Side-chain replacements in a minibinder against a Spodoptera MD-2-related protein

The target was the MD-2-related lipid-recognition domain-containing protein from Spodoptera.

Target sequence: MVKYSTSVIFISIALLVTTSEVEYGEFDLRVVSYEVCKAPKKINCCDVTAYTYDNIWIKYDVTTKENMTAIKALFVGSLNNKELIRFRVNDMCTHIFFKPLVLAAFNLTDSCGVFKGHHAFRIDVRATTRNLYGGKFMYGNWSYRVSFFNDKCNLHCGIMKLAVTPKKKIEALF

Starting binder sequence: MKSVKELLKLIKEEVAKFPDDYKEVKNFYRQIEEEYKDVPEEEAETAREQLNFYLKLIKYLLRKYRKEKQ

In silico complex, binder last:
Amino acid sequence: MVKYSTSVIFISIALLVTTSEVEYGEFDLRVVSYEVCKAPKKINCCDVTAYTYDNIWIKYDVTTKENMTAIKALFVGSLNNKELIRFRVNDMCTHIFFKPLVLAAFNLTDSCGVFKGHHAFRIDVRATTRNLYGGKFMYGNWSYRVSFFNDKCNLHCGIMKLAVTPKKKIEALF
Amino acid sequence: MKSVKELLKLIKEEVAKFPDDYKEVKNFYRQIEEEYKDVPEEEAETAREQLNFYLKLIKYLLRKYRKEKQ
């Protein structure tokens, strides 16, 4: 057994893909489209452009005019046109799953928030989904509406459409 | 098919298996309970589908949590 080291982390990622797919089913994930939507507040503290490429990535370009803290989120997910997920996050920067994403996206170490300036980053949607993957029940066409805002202003609203399918066979060698 | 009340009970039971300081799952359950507690069973087909999905997701998260604690 390999002890806890950098090599174990990389090997565990690869093994997680293979072992989790057997237990929870294999899947392929394609980002079909990404659109900007209307966020719930009257004013925007950020100008955000975003697009998807290679069926995996969403690239974000964020220009923040005023610092934003206490960022809330509303997630609404529909599978095959049926709403299955609706939940709220009251503060992204105190949320165990979302705080690390905010820190990584905005290249932050200690202070969590969206600060004045220009920020460009990309999200690997496939890798992110594998961290939340719940097995074969995830197959289908998803539409995720995600709104980020605080009490004062909006950060961003996006609609991400995903196709989650059984993984294509790698048996092409035969 | 399980009723809304039965599915809420099962979700509550799965959430209770997380430690008390895992507040995000506890808060997720509170949101689910508030949204579904008063849905009449006669009109609950969509609600049962949503709750069944949530139950599967929470069971997956519990397995992932336990695997990381080993």

Every structure and binding outcome described here was computed, and none was measured.

(1) Relative to the starting design, which was the first baseline, Q50I in binder helix 3 made the predicted interaction weaker. A polar amide gave way to a branched hydrocarbon, but neither design could be placed reliably on the target, so no contact explained the difference. The replacement was dropped.

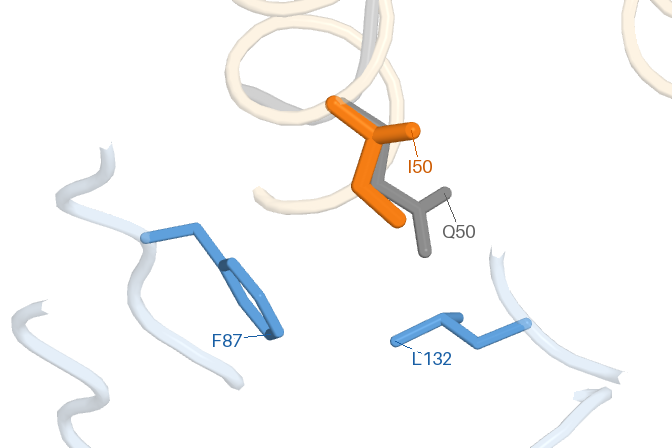
Q50I near target Phe87 and Leu132, with the old binder laid onto the new pose, the old side chain gray, the new one orange and target residues blue. In every panel, a dashed line is a polar contact in that particular model; the description keeps to bonds found in a majority of the models.

(2) E49D, also in helix 3, was predicted to stabilize the complex. The previously unsettled binder took up a defined position, with Asp49 lying against target Lys82 and forming a salt bridge. Glutamate carries the same charge, so the advantage may have come from the shorter, less flexible side chain. This mutant became the baseline.

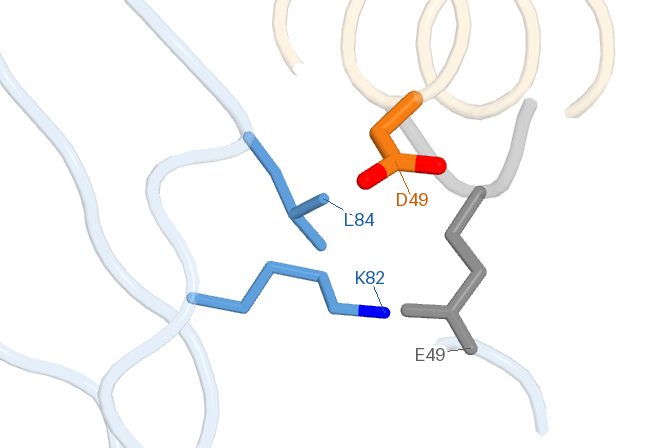
E49D beside target Lys82 and Leu84.

(3) Against that baseline, the Q50H mutant lost heavily on predicted affinity. Binder Gln50 had hydrogen-bonded to Glu83 and rested against Leu84 on a target strand. With histidine, the binder no longer had a reliable placement, suggesting that the rigid ring could not stand in for the flexible amide in this setting. The baseline stood.

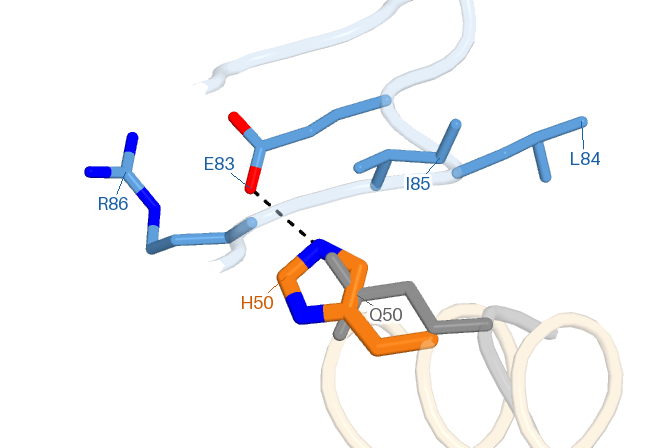
Q50H alongside target Glu83, Leu84, Ile85 and Arg86.

(4) The mutant combining Y60S and R63Y in helix 3 was expected to bind more tightly than the baseline. Binder Tyr60 had lain across the target loop from Leu132 to Gly134, whereas the small Ser60 hydrogen-bonded to the Gly134 backbone and touched target Phe137. Binder Arg63 had lacked a lasting partner, but Tyr63 met target Tyr24, and the binder shifted on the target. Either reduced bulk or the new aromatic contact could have helped. Both replacements were carried forward.

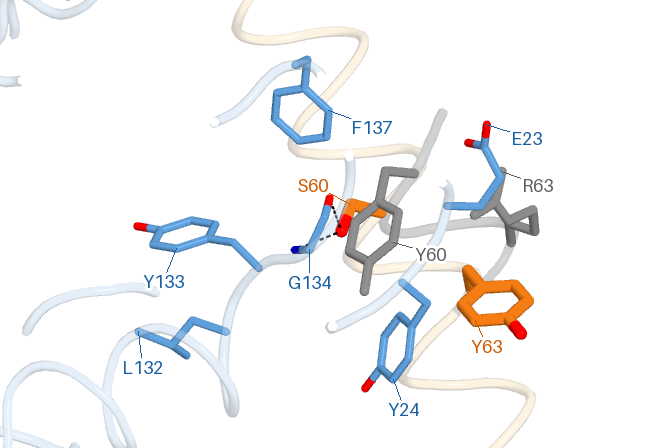
Y60S and R63Y among target Tyr24, Leu132, Tyr133, Gly134 and Phe137.

(5) With F53Y, the binder ended up binding far worse in the prediction. Phe53, in helix 3, had occupied a hydrophobic patch formed by target Leu84, Ile85, Phe137, Met138 and Trp142. The mutant docked differently, with Tyr53 against target Tyr133 and Gly134 and hydrogen-bonded to the Asn131 backbone. Burying a hydroxyl in the original patch was probably too costly. Phe53 was retained.

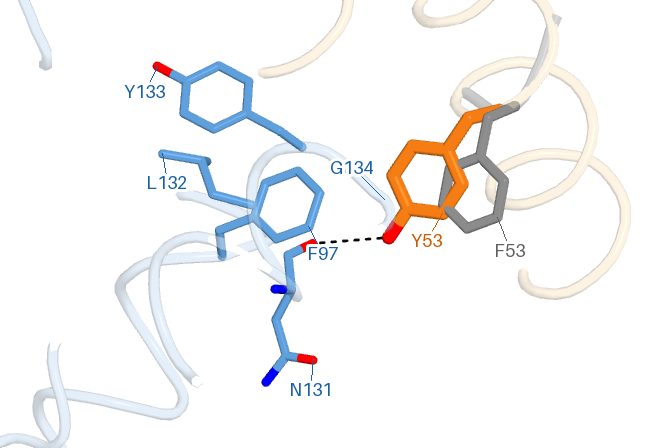
F53Y near target Phe97, Asn131, Tyr133 and Gly134, with the old binder laid onto the new pose.

(6) Incorporating Q50H into the baseline that now held Ser60 and Tyr63 greatly boosted predicted affinity. His50 kept the hydrogen bond to target Glu83 and extended the contact from Leu84 to the whole stretch between Glu83 and Arg86. Binder Ser60 and Lys64 also gained contact with target Tyr133, the serine bonding to its backbone. Since the same replacement had been harmful in mutant 3, the shift accompanying Y60S and R63Y plausibly let the ring fit along the strand. His50 joined the baseline.

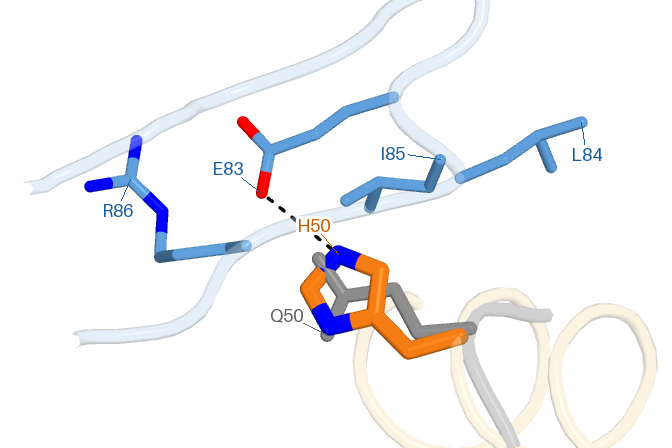
Q50H with the target segment from Glu83 to Arg86.

(7) Together, F28I in helix 2 and K56I in helix 3 made the modelled interaction much weaker than the baseline's. Binder Phe28 had only grazed target Ile96, while Lys56 had leaned on target Phe137. The mutant gave no dependable complex, so damage at the interface could not be separated from a change in the binder's own packing. Neither replacement was kept.

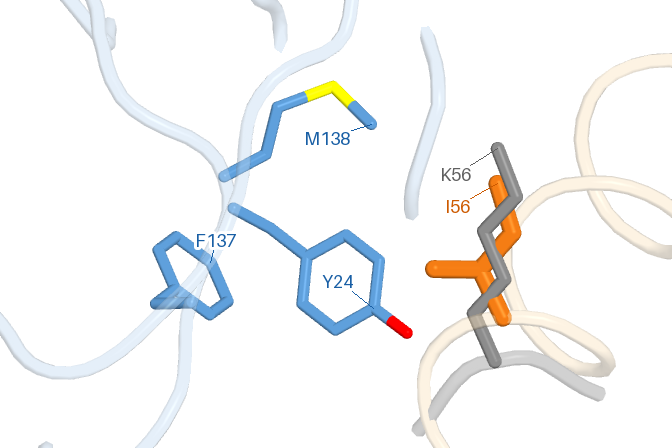
K56I near target Tyr24, Phe137 and Met138.

(8) S60I strongly destabilized the predicted complex. Ser60 had fitted among target Tyr24, Tyr133 and Phe137 while hydrogen-bonding to the Tyr133 backbone. Ile60 still touched both tyrosines but lost the bond and the Phe137 contact, and binder Tyr63 parted from target Tyr24 and Tyr133. The site appeared to suit a small polar group better than a branched hydrocarbon, despite its aromatic surroundings. Ser60 stayed.

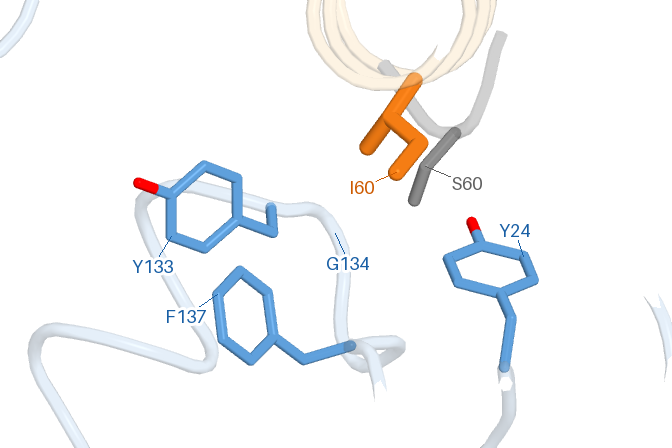
S60I among target Tyr24, Tyr133, Gly134 and Phe137.

(9) The Y54V mutant fell far behind the baseline on computed affinity. Tyr54, in helix 3, had rested against target Ile85 and hydrogen-bonded to the Arg86 backbone. Valine has neither the reach of the ring nor its hydroxyl, which may explain why no convincing bound arrangement emerged. The tyrosine was kept.

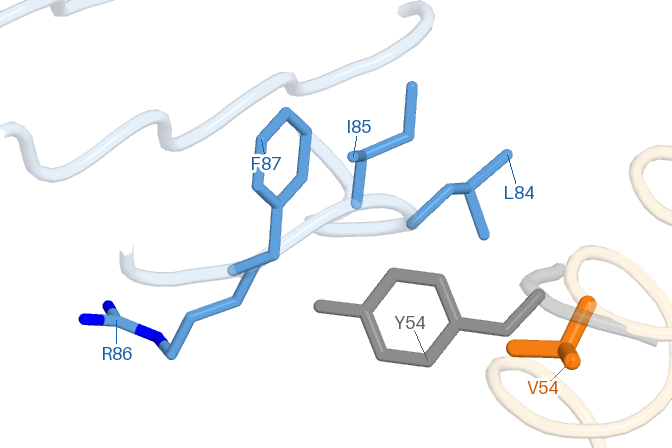
Y54V beside target Leu84, Ile85, Arg86 and Phe87.

(10) The mutant carrying D49W and S60M was expected to bind much less tightly than the baseline. Trp49 still touched target Lys82 but could not form the salt bridge, and Met60 retained only target Tyr24 among the serine's partners. Binder Phe53 and Lys56 also lost target Phe137, and binder Tyr63 lost target Tyr24. Both replacements traded a polar interaction for bulk, so either could have been responsible. Both were discarded.

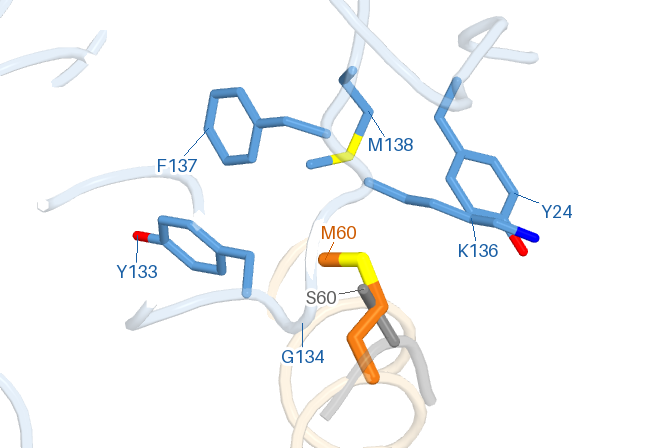
S60M near target Tyr24, Tyr133, Gly134 and Phe137.

(11) As for F53G with K67F, predicted binding ended up far worse. Binder Lys67, near the end of helix 3, had merely brushed target Tyr133, whereas Phe53 had filled the hydrophobic patch. The mutant could not be positioned with confidence. Glycine, which removes the ring and tends to loosen helices, was the likelier cause, although the replacements were not tested separately. The baseline was unchanged.

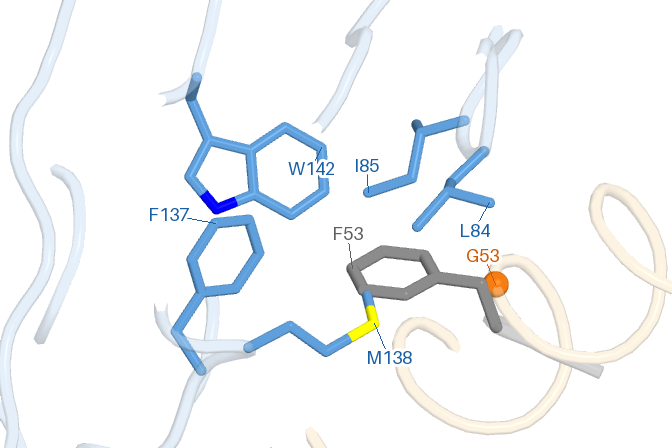
F53G facing target Leu84, Ile85, Phe137, Met138 and Trp142.

(12) Incorporating K9E in helix 1 and Q31E in helix 2 sharply reduced predicted affinity. Binder position 9 had no persistent target contact in either form. Gln31 had touched target Phe87 and hydrogen-bonded to the Arg88 backbone, but Glu31 only skimmed target His95. Contacts with target Phe137 and Tyr24 were also lost, while others formed at Tyr133 and Gly134. A carboxylate cannot donate a hydrogen bond as an amide can, which offered one explanation, though an indirect effect of K9E remained possible. Neither was adopted.

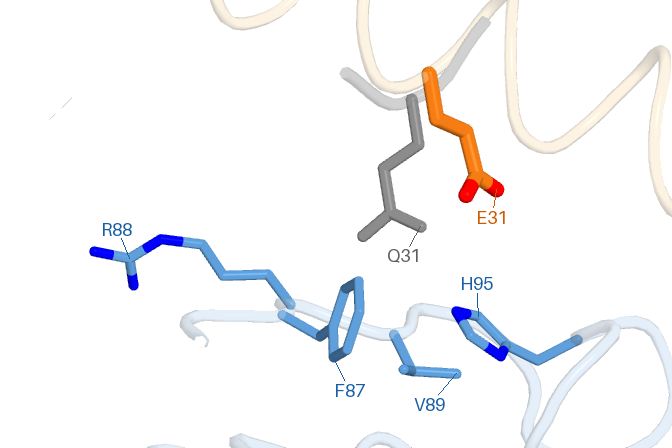
Q31E near target Phe87, Arg88, Val89 and His95.

(13) Relative to the baseline, L61Y in helix 3 made the computed interaction weaker. Leu61 had sat against target Leu132, whereas Tyr61 reached Ile96 and Phe97 on another target loop. Binder Leu57 gained contact with target Tyr133, but Ser60 and Tyr63 lost theirs, including the serine's hydrogen bond. The larger ring seemingly found new partners at the expense of better ones. Leu61 remained.

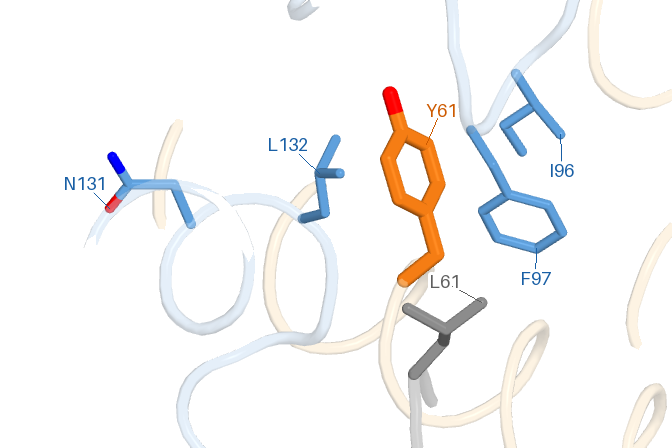
L61Y among target Ile96, Phe97, Asn131 and Leu132.

(14) D49E combined with H50S was predicted to destabilize the complex severely. Glu49 preserved the salt bridge to target Lys82. Ser50 bonded to the backbone of target Leu84 but gave up the histidine's Glu83 hydrogen bond and broad contact with the strand. Binder Tyr54 gained target Phe87, while binder Gln31 lost its bond to target Arg88. Removing the ring probably mattered, but glutamate had already ranked below aspartate at position 49 and may have contributed. The pair was rejected.

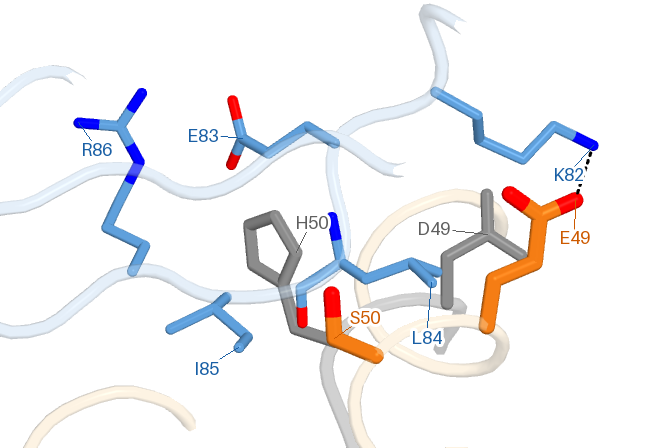
H50S and D49E along the target segment from Lys82 to Arg86.

(15) Against the baseline, the K64N mutant lost by a wide margin on predicted affinity. Lys64, in helix 3, had hydrogen-bonded to the backbone of target Arg130 and Asn131 and lain against Asn131 and Tyr133. Asn64 touched only target Gly134, presumably being too short to reach the same backbone groups. Binder Ser60 lost its bond to target Tyr133, binder Gln31 left target Phe87, and binder Lys56 moved from target Phe137 to Met138. Lys64 was retained.

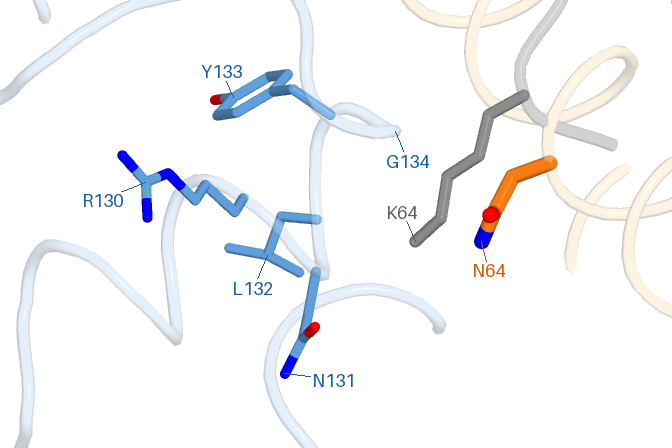
K64N beside the target loop from Arg130 to Gly134.

(16) The K64S mutant was expected to bind far less tightly than the baseline. Ser64 touched target Gly134 and bonded to its backbone, in place of the lysine's bonds to Arg130 and Asn131. Binder Leu57 gained target Tyr133, but Ser60 lost contact with that residue, and both Lys56 and Ser60 lost target Phe137. As with asparagine, a short neutral group apparently could not supply what the long, charged lysine had. The replacement was dropped.

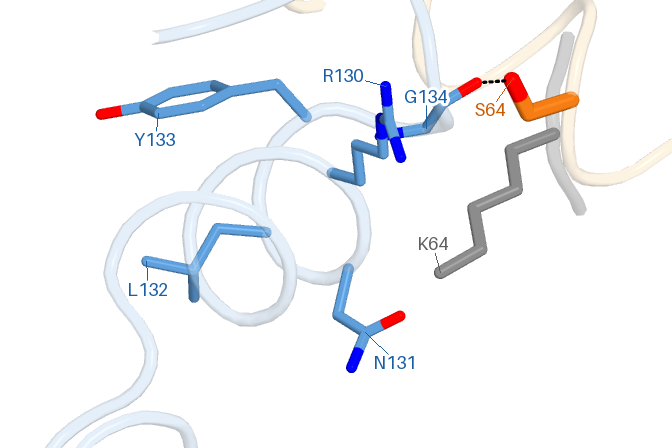
K64S with target Arg130, Asn131, Leu132, Tyr133 and Gly134.

The best design overall was mutant 6, which carried E49D, Q50H, Y60S and R63Y. It had a confidently modelled interface and was predicted to bind far better than the starting design.

Final binder sequence: MKSVKELLKLIKEEVAKFPDDYKEVKNFYRQIEEEYKDVPEEEAETARDHLNFYLKLIKSLLYKYRKEKQ

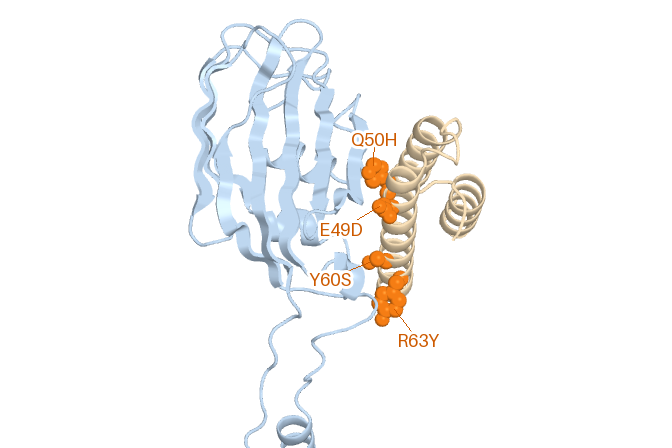
The final complex, with the target pale blue, the binder pale orange and side chains that differ from the start shown as orange spheres.

The predictions favored a binder whose helix 3 engaged both the target strand from Lys82 to Arg86 and the target loop from Arg130 to Tyr133. On the strand side, they favored a short acid at binder position 49, histidine at 50, phenylalanine at 53 for the hydrophobic patch, and tyrosine at 54 to reach the backbone. The histidine helped only once Ser60 and Tyr63 were present. On the loop side, they favored a small hydrogen-bonding serine at binder position 60, leucine at 61 and a long, positively charged lysine at 64. Binder Gln31, Lys56 and Tyr63 supplied further contacts, though none was varied alone.

The changes to avoid, according to the predictions, were a hydroxyl at binder position 53, added bulk at 60 or 61, and shorter side chains at 54 or 64. A new hydrogen bond or aromatic contact was generally a poor trade when it cost the existing fit along the target's strand or loop.